# Nanobody Substitutions Against a Bacterial Glycosyltransferase 2-like Domain

The target is a glycosyltransferase 2-like domain-containing protein from bacteria.

Target sequence: METTLDLHPQPRIDVHLLTLDEPQHWREECLASLVGAPIRLHLLPGIPGRVGQARAAGFARGALPLVSFVDPDDRYEAAASAALADALDACPQAVLAYTDEALIDEHGDSLGVRRLAYSAFQHAHSASHVHGLIVMRRSAVDPVLTRIADLDAGAEWLLTRLVARQGSVLHLPLVGRHWRQHPNQHHRRARSMASGPLPNLATP

Starting design, a nanobody (both chains are numbered sequentially from the first residue shown): QVQLQESGGGLVQAGGSLRLSCVASGRNPNPPLSVWFRQAPGKERKFVAAIWQDVEDYAESVKGRFTISRDNAKNTVHLQMNSLKPEDTAVYYCHSVNLKLMKEYWGKGTQVTVSS

The predicted pose of the binder on its target:
Amino acid sequence: METTLDLHPQPRIDVHLLTLDEPQHWREECLASLVGAPIRLHLLPGIPGRVGQARAAGFARGALPLVSFVDPDDRYEAAASAALADALDACPQAVLAYTDEALIDEHGDSLGVRRLAYSAFQHAHSASHVHGLIVMRRSAVDPVLTRIADLDAGAEWLLTRLVARQGSVLHLPLVGRHWRQHPNQHHRRARSMASGPLPNLATP
Amino acid sequence: QVQLQESGGGLVQAGGSLRLSCVASGRNPNPPLSVWFRQAPGKERKFVAAIWQDVEDYAESVKGRFTISRDNAKNTVHLQMNSLKPEDTAVYYCHSVNLKLMKEYWGKGTQVTVSS
């Protein structure tokens, strides 16, 4: 089922969410966590084994100058989306901004925090280096969507790598995503560039 | 169709209290995500508070002073506003999102004016 919701009267970011087989209560937690964010939310069905195609369809939705995605099994900090949009508006040369992220278990309890300042070397060698909540310029994403459409594994990593070649990358040192850890996430997400979650759960 | 009607606004002196209500008409078999926004003169609407199930969230500027609550039997959401300041003067809007049906609704707003 495809649908669009305005979660804010002045949306600044087109955000897509791919639905699949996640528990309904996790999806509702994800959506509720976005309250107050300046987003227009697009819900699209995920496609098992076709992550790149589904992401490309999601990023094509809307016409706002900023784009992002959220996963239905996670929770987000609504204020972080506004902070990311503000950072990109303040830095015209930047094409991507991302946050820190908390790790949570199936019950939502904290397992730690990942805080990763940007490193192009680490980005090239880890699918989860640019992670958390990620906002990008539509003008940088649109030209590369065909490059990810045929991928299952690595589509999100390739996308952020291709976007990062077009301008600077901003890291905001605040938690924007609560990344849920559960057995089915690894079978549903393409993280081929990293062999599972990064082992380094950095604390400042 | 769900329609939202806010009430409880008015004029109050700084330090005073008001209780806003948002009544939803129409069928609502699941408690929705309910949100209050406010719009000060000449400014954009800003988030105030939200409630979904047992989870409440507040803008930093109102934490400790405002409390959002829900009466599911009456399809009503309340915003208890204590220790009001002139900076709280705004039109307050109710927003409802049925997360199961993926439908959203807006109220028409109620004026709150806090005099010094």

Structures and effects alike are computed, not measured: each effect comes from comparing how a structure prediction model rates the interfaces of two designs.

## 1. H95E

This step makes one substitution in CDR3, H95E, and the variant is predicted to bind about as tightly as the starting design. In the start, the binder's H95 rests against L7, in a loop of the target. E95 makes only slight contact with L7 and D6, while F37 in the binder's framework picks up a contact with the target's H8. An acidic side chain near the acidic D6 has little to offer, which may be why the change brings no gain. The start remains the working design.

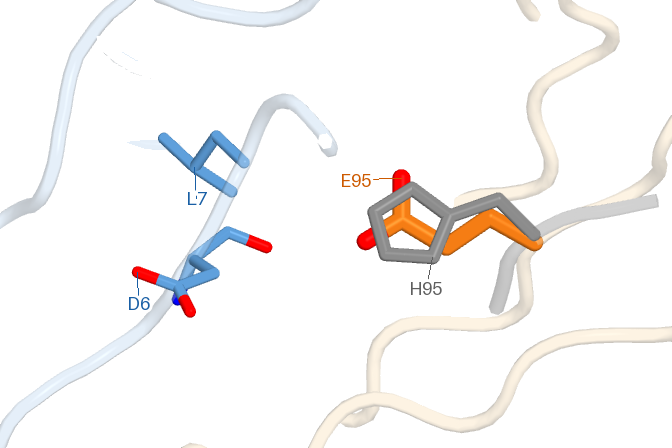
Close-up of H95E, with the old side chain in gray, the new one in orange and the target's D6 and L7 in blue. Dashes in these pictures mark polar contacts in a single prediction; the description keeps to bonds found in a majority of the models.

## 2. W52Y/L99V/M102L

Three substitutions come together here: W52Y in CDR2, and L99V and M102L in CDR3. The triple variant is predicted to bind more weakly than the working design, which is kept. Before the change, W52 covers E28, E29 and A32 on a target helix, L99 sits against E28 and L31, and M102 reaches T3, L5, L31 and L43. The model gives no reliable placement for the variant, so its new contacts can't be read. All three side chains become smaller, and lost contact area is a plausible cause, but the step can't say which position matters most.

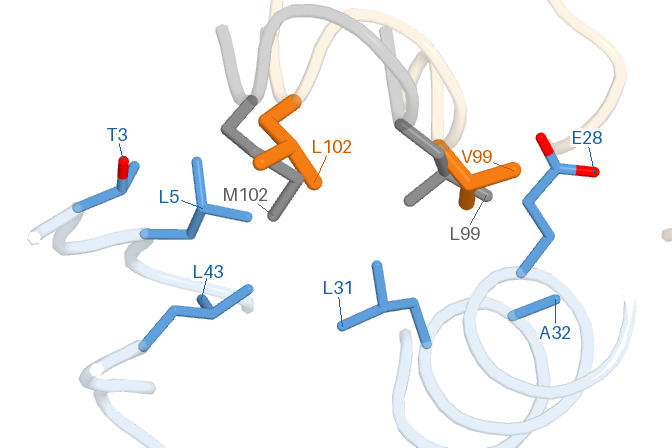
Close-up of M102L and L99V beside the target's T3, L5, E28, L31, A32 and L43.

## 3. V35I/V97L

V35I in CDR1 is paired with V97L in CDR3. Predicted binding is weaker, and the working design stays as it was. The binder's V35 touches the target's own V35, a loop residue, and the binder's V97 touches L5 on a strand. Both substitutions keep the side chain greasy and make it larger. The variant's pose is too uncertain to show where the extra bulk goes. Crowding is one possible reading, though nothing here separates the two positions.

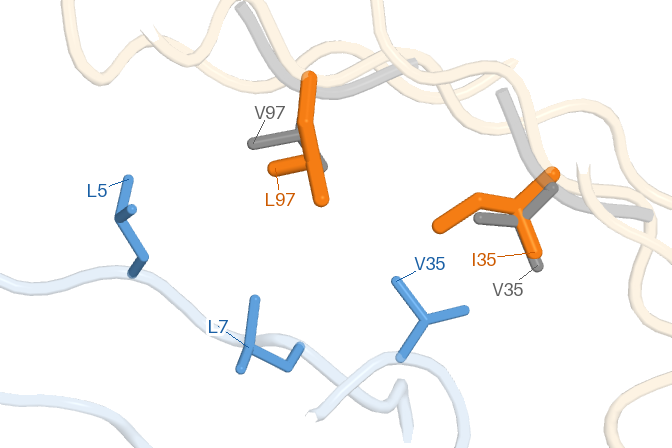
Close-up of V97L and V35I with the target's L5, L7 and V35.

## 4. V35I/L99Y/E104M

This step joins V35I in CDR1 to L99Y and E104M in CDR3. The result is predicted to bind more weakly than the working design, so none of the three is carried forward. In the working design, E104 lies against L5 and D6 and its side chain hydrogen-bonds to the backbone of D6, although its negative charge is also close to that of D6. Methionine would remove the unfavorable charge, but it can't make the hydrogen bond. That loss may contribute, alongside whatever V35I and L99Y do; no dependable pose is available to apportion the effect.

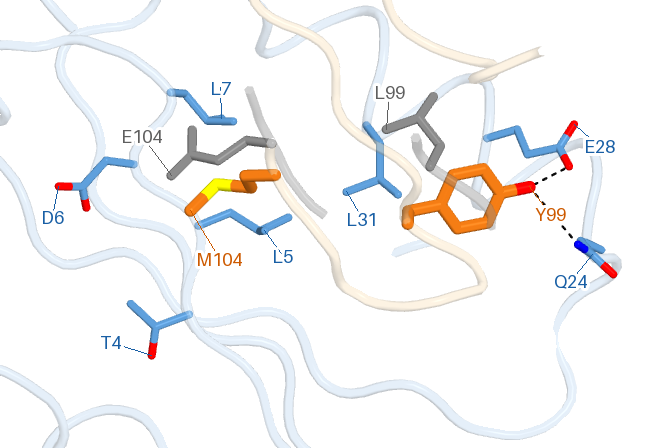
Close-up of E104M and L99Y with the target's T4, L5, D6, L7, Q24, E28 and L31.

## 5. K100Y

K100Y, a single substitution in CDR3, is predicted to bind more weakly, and K100 is retained. Lysine makes only light contact with Q24 and E28 on the target helix, so the contacts alone don't fully explain the loss. One likely factor is charge: lysine is positive and E28 negative, and tyrosine gives up that attraction. Where the tyrosine would settle is not predicted with any confidence.

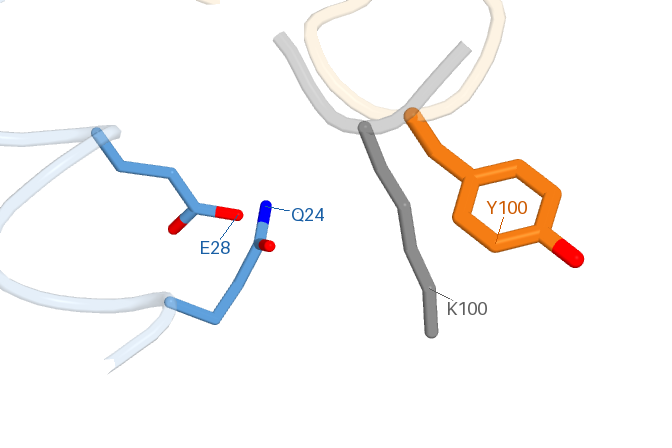
Close-up of K100Y laid onto the earlier design's pose, with the target's Q24 and E28.

## 6. D57R/K100R/M102L

D57R in CDR2 is combined with K100R and M102L in CDR3. This variant is predicted to bind more tightly than the start and becomes the working design. D57 had no steady contact with the target; R57 places a side-chain hydrogen bond on the backbone of A32. At position 100, the light touch of lysine gives way to a salt bridge between R100 and E28. L102 keeps T3 and L43 but loses L5 and L31, so that position ends up with fewer contacts. The new polar interactions probably outweigh this, though the three substitutions were not tested separately.

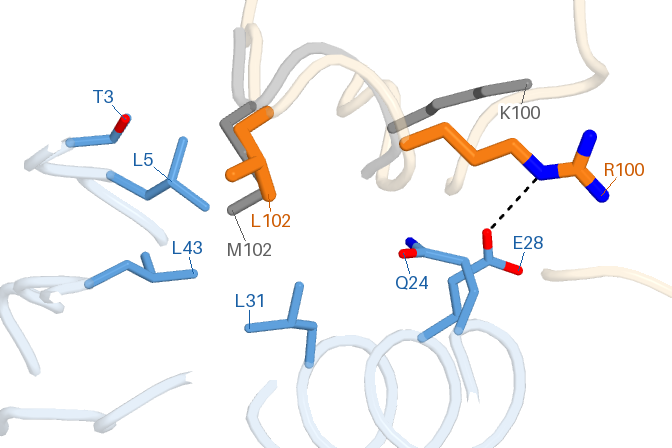
Close-up of M102L and K100R with the target's T3, L5, Q24, E28, L31 and L43.

## 7. R57N/R100Y/E104L

Here R57N in CDR2 accompanies R100Y and E104L in CDR3. Predicted binding is much weaker, and the working design is unchanged. The three original residues each make a polar interaction: R57 with the backbone of A32, R100 with E28, and E104 with the backbone of D6. Tyrosine can't form the salt bridge, and leucine can't form the side-chain hydrogen bond. Losing several such interactions at once would fit the size of the drop, but the variant has no trustworthy pose and the shares remain unknown.

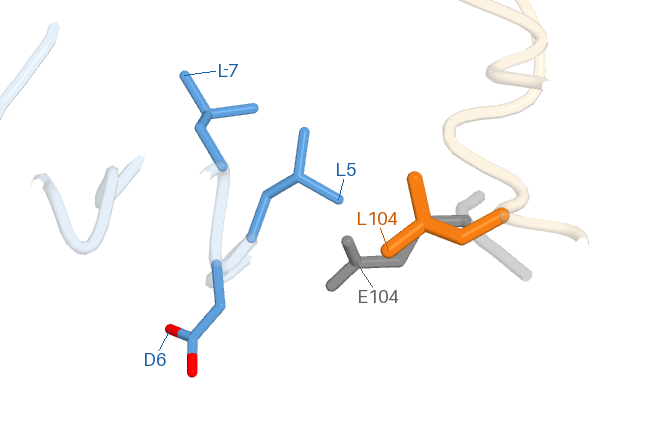
Close-up of E104L with the target's L5, D6 and L7.

## 8. H95W/R57Y/L102Y

Three aromatic residues enter together: R57Y in CDR2, with H95W and L102Y in CDR3. The model expects much weaker binding, and all three are dropped. In the working design, R57 holds the backbone of A32, H95 now has only a faint contact with D6, and L102 sits against T3 and L43. Each replacement is bulky, and the space around L102 may not accept a larger, more polar ring. That remains a guess, since the variant's contacts can't be read and the other two changes may be equally to blame.

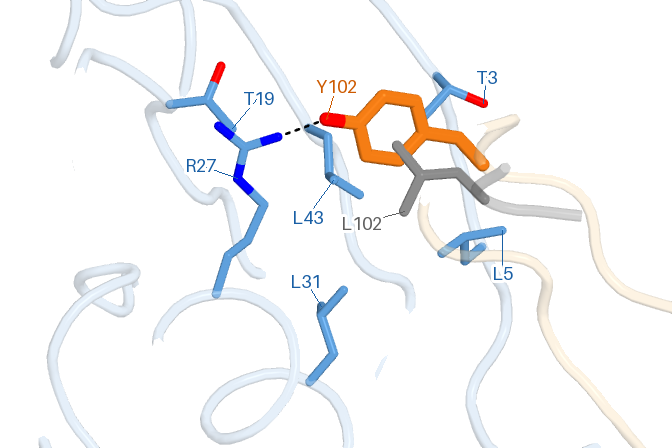
Close-up of L102Y with the target's T3, L5, T19, R27, L31 and L43.

## 9. L33F/R57V

L33F in CDR1 is tried with R57V in CDR2. The pair is predicted to bind much more weakly than the working design, which stands. L33 rests on the target's V35, while R57 hydrogen-bonds to the backbone of A32. Valine has no polar group in its side chain, so that hydrogen bond can't survive the change, a probable part of the loss. Whether the larger phenylalanine also does harm can't be told from this pair, for which no firm pose emerges.

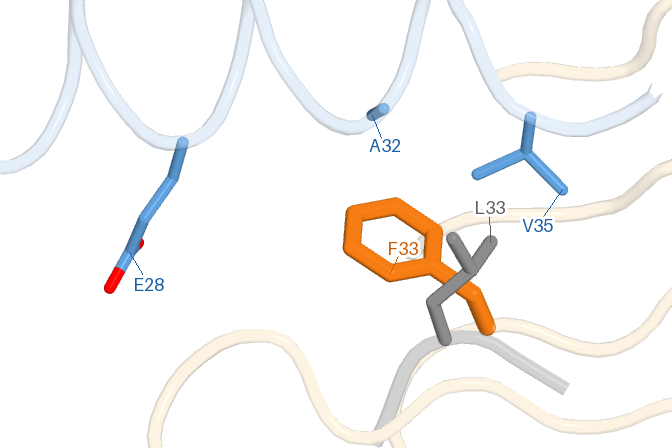
Close-up of L33F with the target's E28, A32 and V35.

## 10. L99V

This step tests L99V on its own, in CDR3. Predicted binding is weaker, so L99 stays. In the current working design L99 covers E28, L31 and A32; V99 keeps the first two and loses A32. Elsewhere, H95 regains contact with L7, while E104 no longer touches L5. The shorter side chain probably covers the helix less well in this setting, and the small shifts around it don't make up for that.

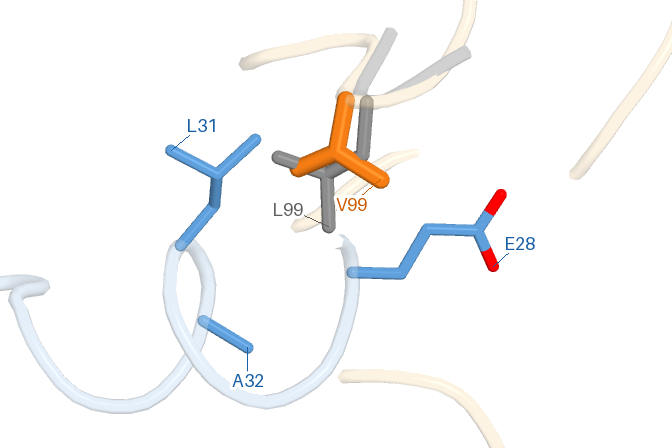
Close-up of L99V with the target's E28, L31 and A32.

## 11. W52Y

W52Y, alone in CDR2, leaves predicted binding about the same, and the working design keeps its tryptophan. W52 spreads over E28, E29 and A32. Y52 still lies against E28 and A32 and adds a hydrogen bond to E28, but it loses E29. The new polar contact may roughly balance the smaller aromatic surface.

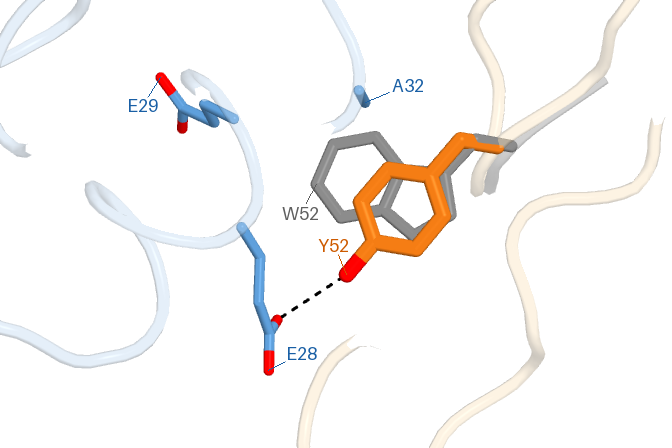
Close-up of W52Y with the target's E28, E29 and A32.

## 12. E104Q

E104Q in CDR3 is predicted to make no real difference, and E104 is kept for now. Q104 retains the side-chain hydrogen bond to the backbone of D6 and removes the negative charge that sat near D6's own. It also loses the packing against L5 and D6. Relief from like charges and the loss of packing may cancel out.

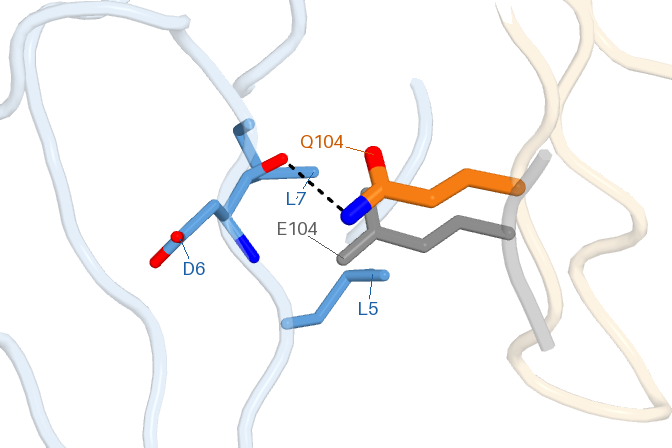
Close-up of E104Q with the target's L5, D6 and L7.

## 13. L33E/A50M/L99I

L33E in CDR1, A50M in CDR2 and L99I in CDR3 are made together. This variant is predicted to bind much more weakly, and the working design doesn't change. L33 sits on the target's V35, A50 grazes the same residue, and L99 covers E28, L31 and A32. Putting a charged glutamate where leucine met a greasy valine is a likely source of trouble. The other two substitutions can't be cleared, however, and the pose is too unsure to help.

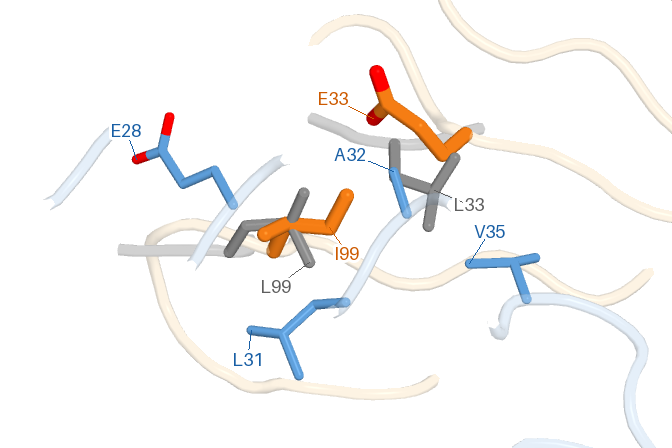
Close-up of L99I and L33E with the target's E28, L31, A32 and V35.

## 14. L33V

With the single CDR1 substitution L33V, the design is predicted to bind much more tightly, and it becomes the working design. V33 holds on to the target's V35 and adds A32. The binder's V97 now reaches the target's V35 too, while the binder's V35 lets go of it. E104 loses its hydrogen bond to the backbone of D6 and is no longer close to that residue's charge. A smaller greasy side chain probably suits this patch better than leucine, though so large an effect is more than the listed contacts explain.

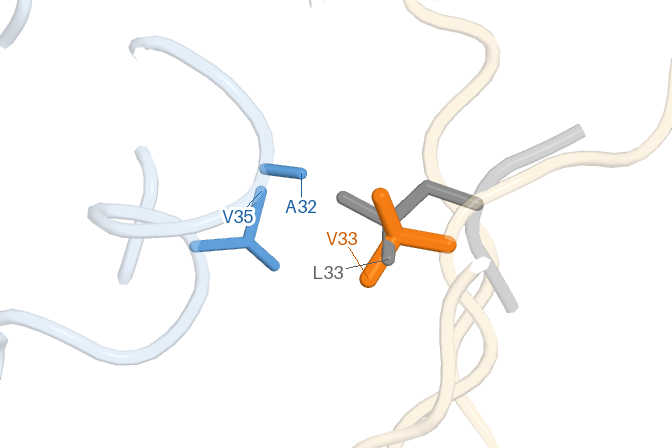
Close-up of L33V with the target's A32 and V35.

## 15. L99V/E104Q

L99V and E104Q, both in CDR3, are now made together on the design carrying V33. The pair is predicted to bind more tightly and is carried forward. V99 keeps E28 and L31 but gives up A32. Q104 stays against L5 and makes a side-chain hydrogen bond to the backbone of D6, which E104 had lost in the previous step. That regained bond, without a negative charge beside D6, is a reasonable explanation. Still, neither substitution was tried alone in this background, so the credit is shared.

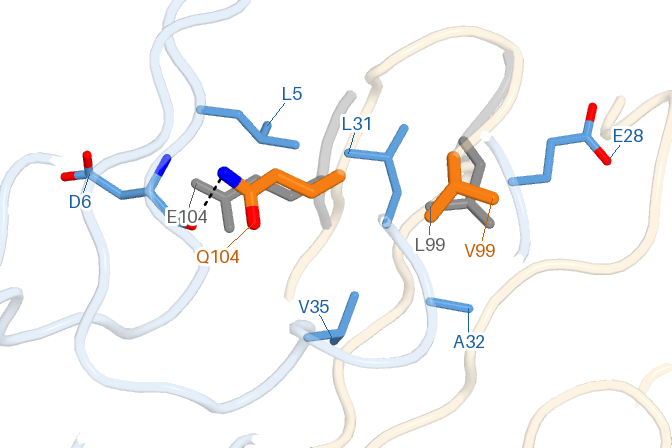
Close-up of L99V and E104Q with the target's L5, D6, E28, L31, A32 and V35.

## The final design

The last working design is the best overall and is predicted to bind much more tightly than the start. It carries L33V, D57R, L99V, K100R, M102L and E104Q.

Final design: QVQLQESGGGLVQAGGSLRLSCVASGRNPNPPVSVWFRQAPGKERKFVAAIWQDVERYAESVKGRFTISRDNAKNTVHLQMNSLKPEDTAVYYCHSVNVRLLKQYWGKGTQVTVSS

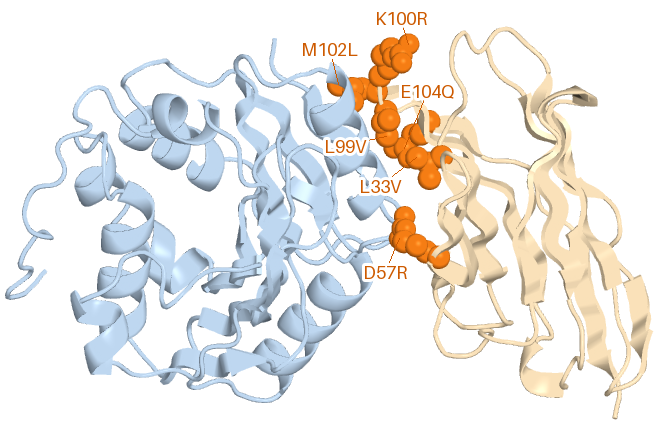
The whole final complex, with the target in pale blue, the binder in pale orange and the side chains that differ from the start as orange spheres.

## What this target wants from a binder

The predictions favor a small, greasy side chain at position 33, facing the target's A32 and V35. Valine clearly beats leucine there; phenylalanine and glutamate appear only in losing combinations.

Around E28, they favor positive charge at position 100. Tyrosine alone is worse than lysine, and arginine forms a salt bridge in a winning combination. Arginine at 57 can hold the backbone of A32, and every variant that replaces it is much weaker, though always alongside other changes. An aromatic residue suits position 52, where tryptophan and tyrosine come out level.

Near D6, position 104 wants a side chain that can hydrogen-bond without adding negative charge, as glutamine does. Leucine and methionine there occur only in weaker combinations.

Position 99 depends on its surroundings: valine is worse alone with L33, yet part of a gain with V33 and Q104. Leucine at 102 is acceptable, while tyrosine is doubtful. Enlarging the binder's V35 to isoleucine accompanies a loss both times. The framework residues F37, E44, R45, F47 and W106 also line the interface, against the loop residues H8, P9, Q10 and G36, but none was varied, so their importance is untested.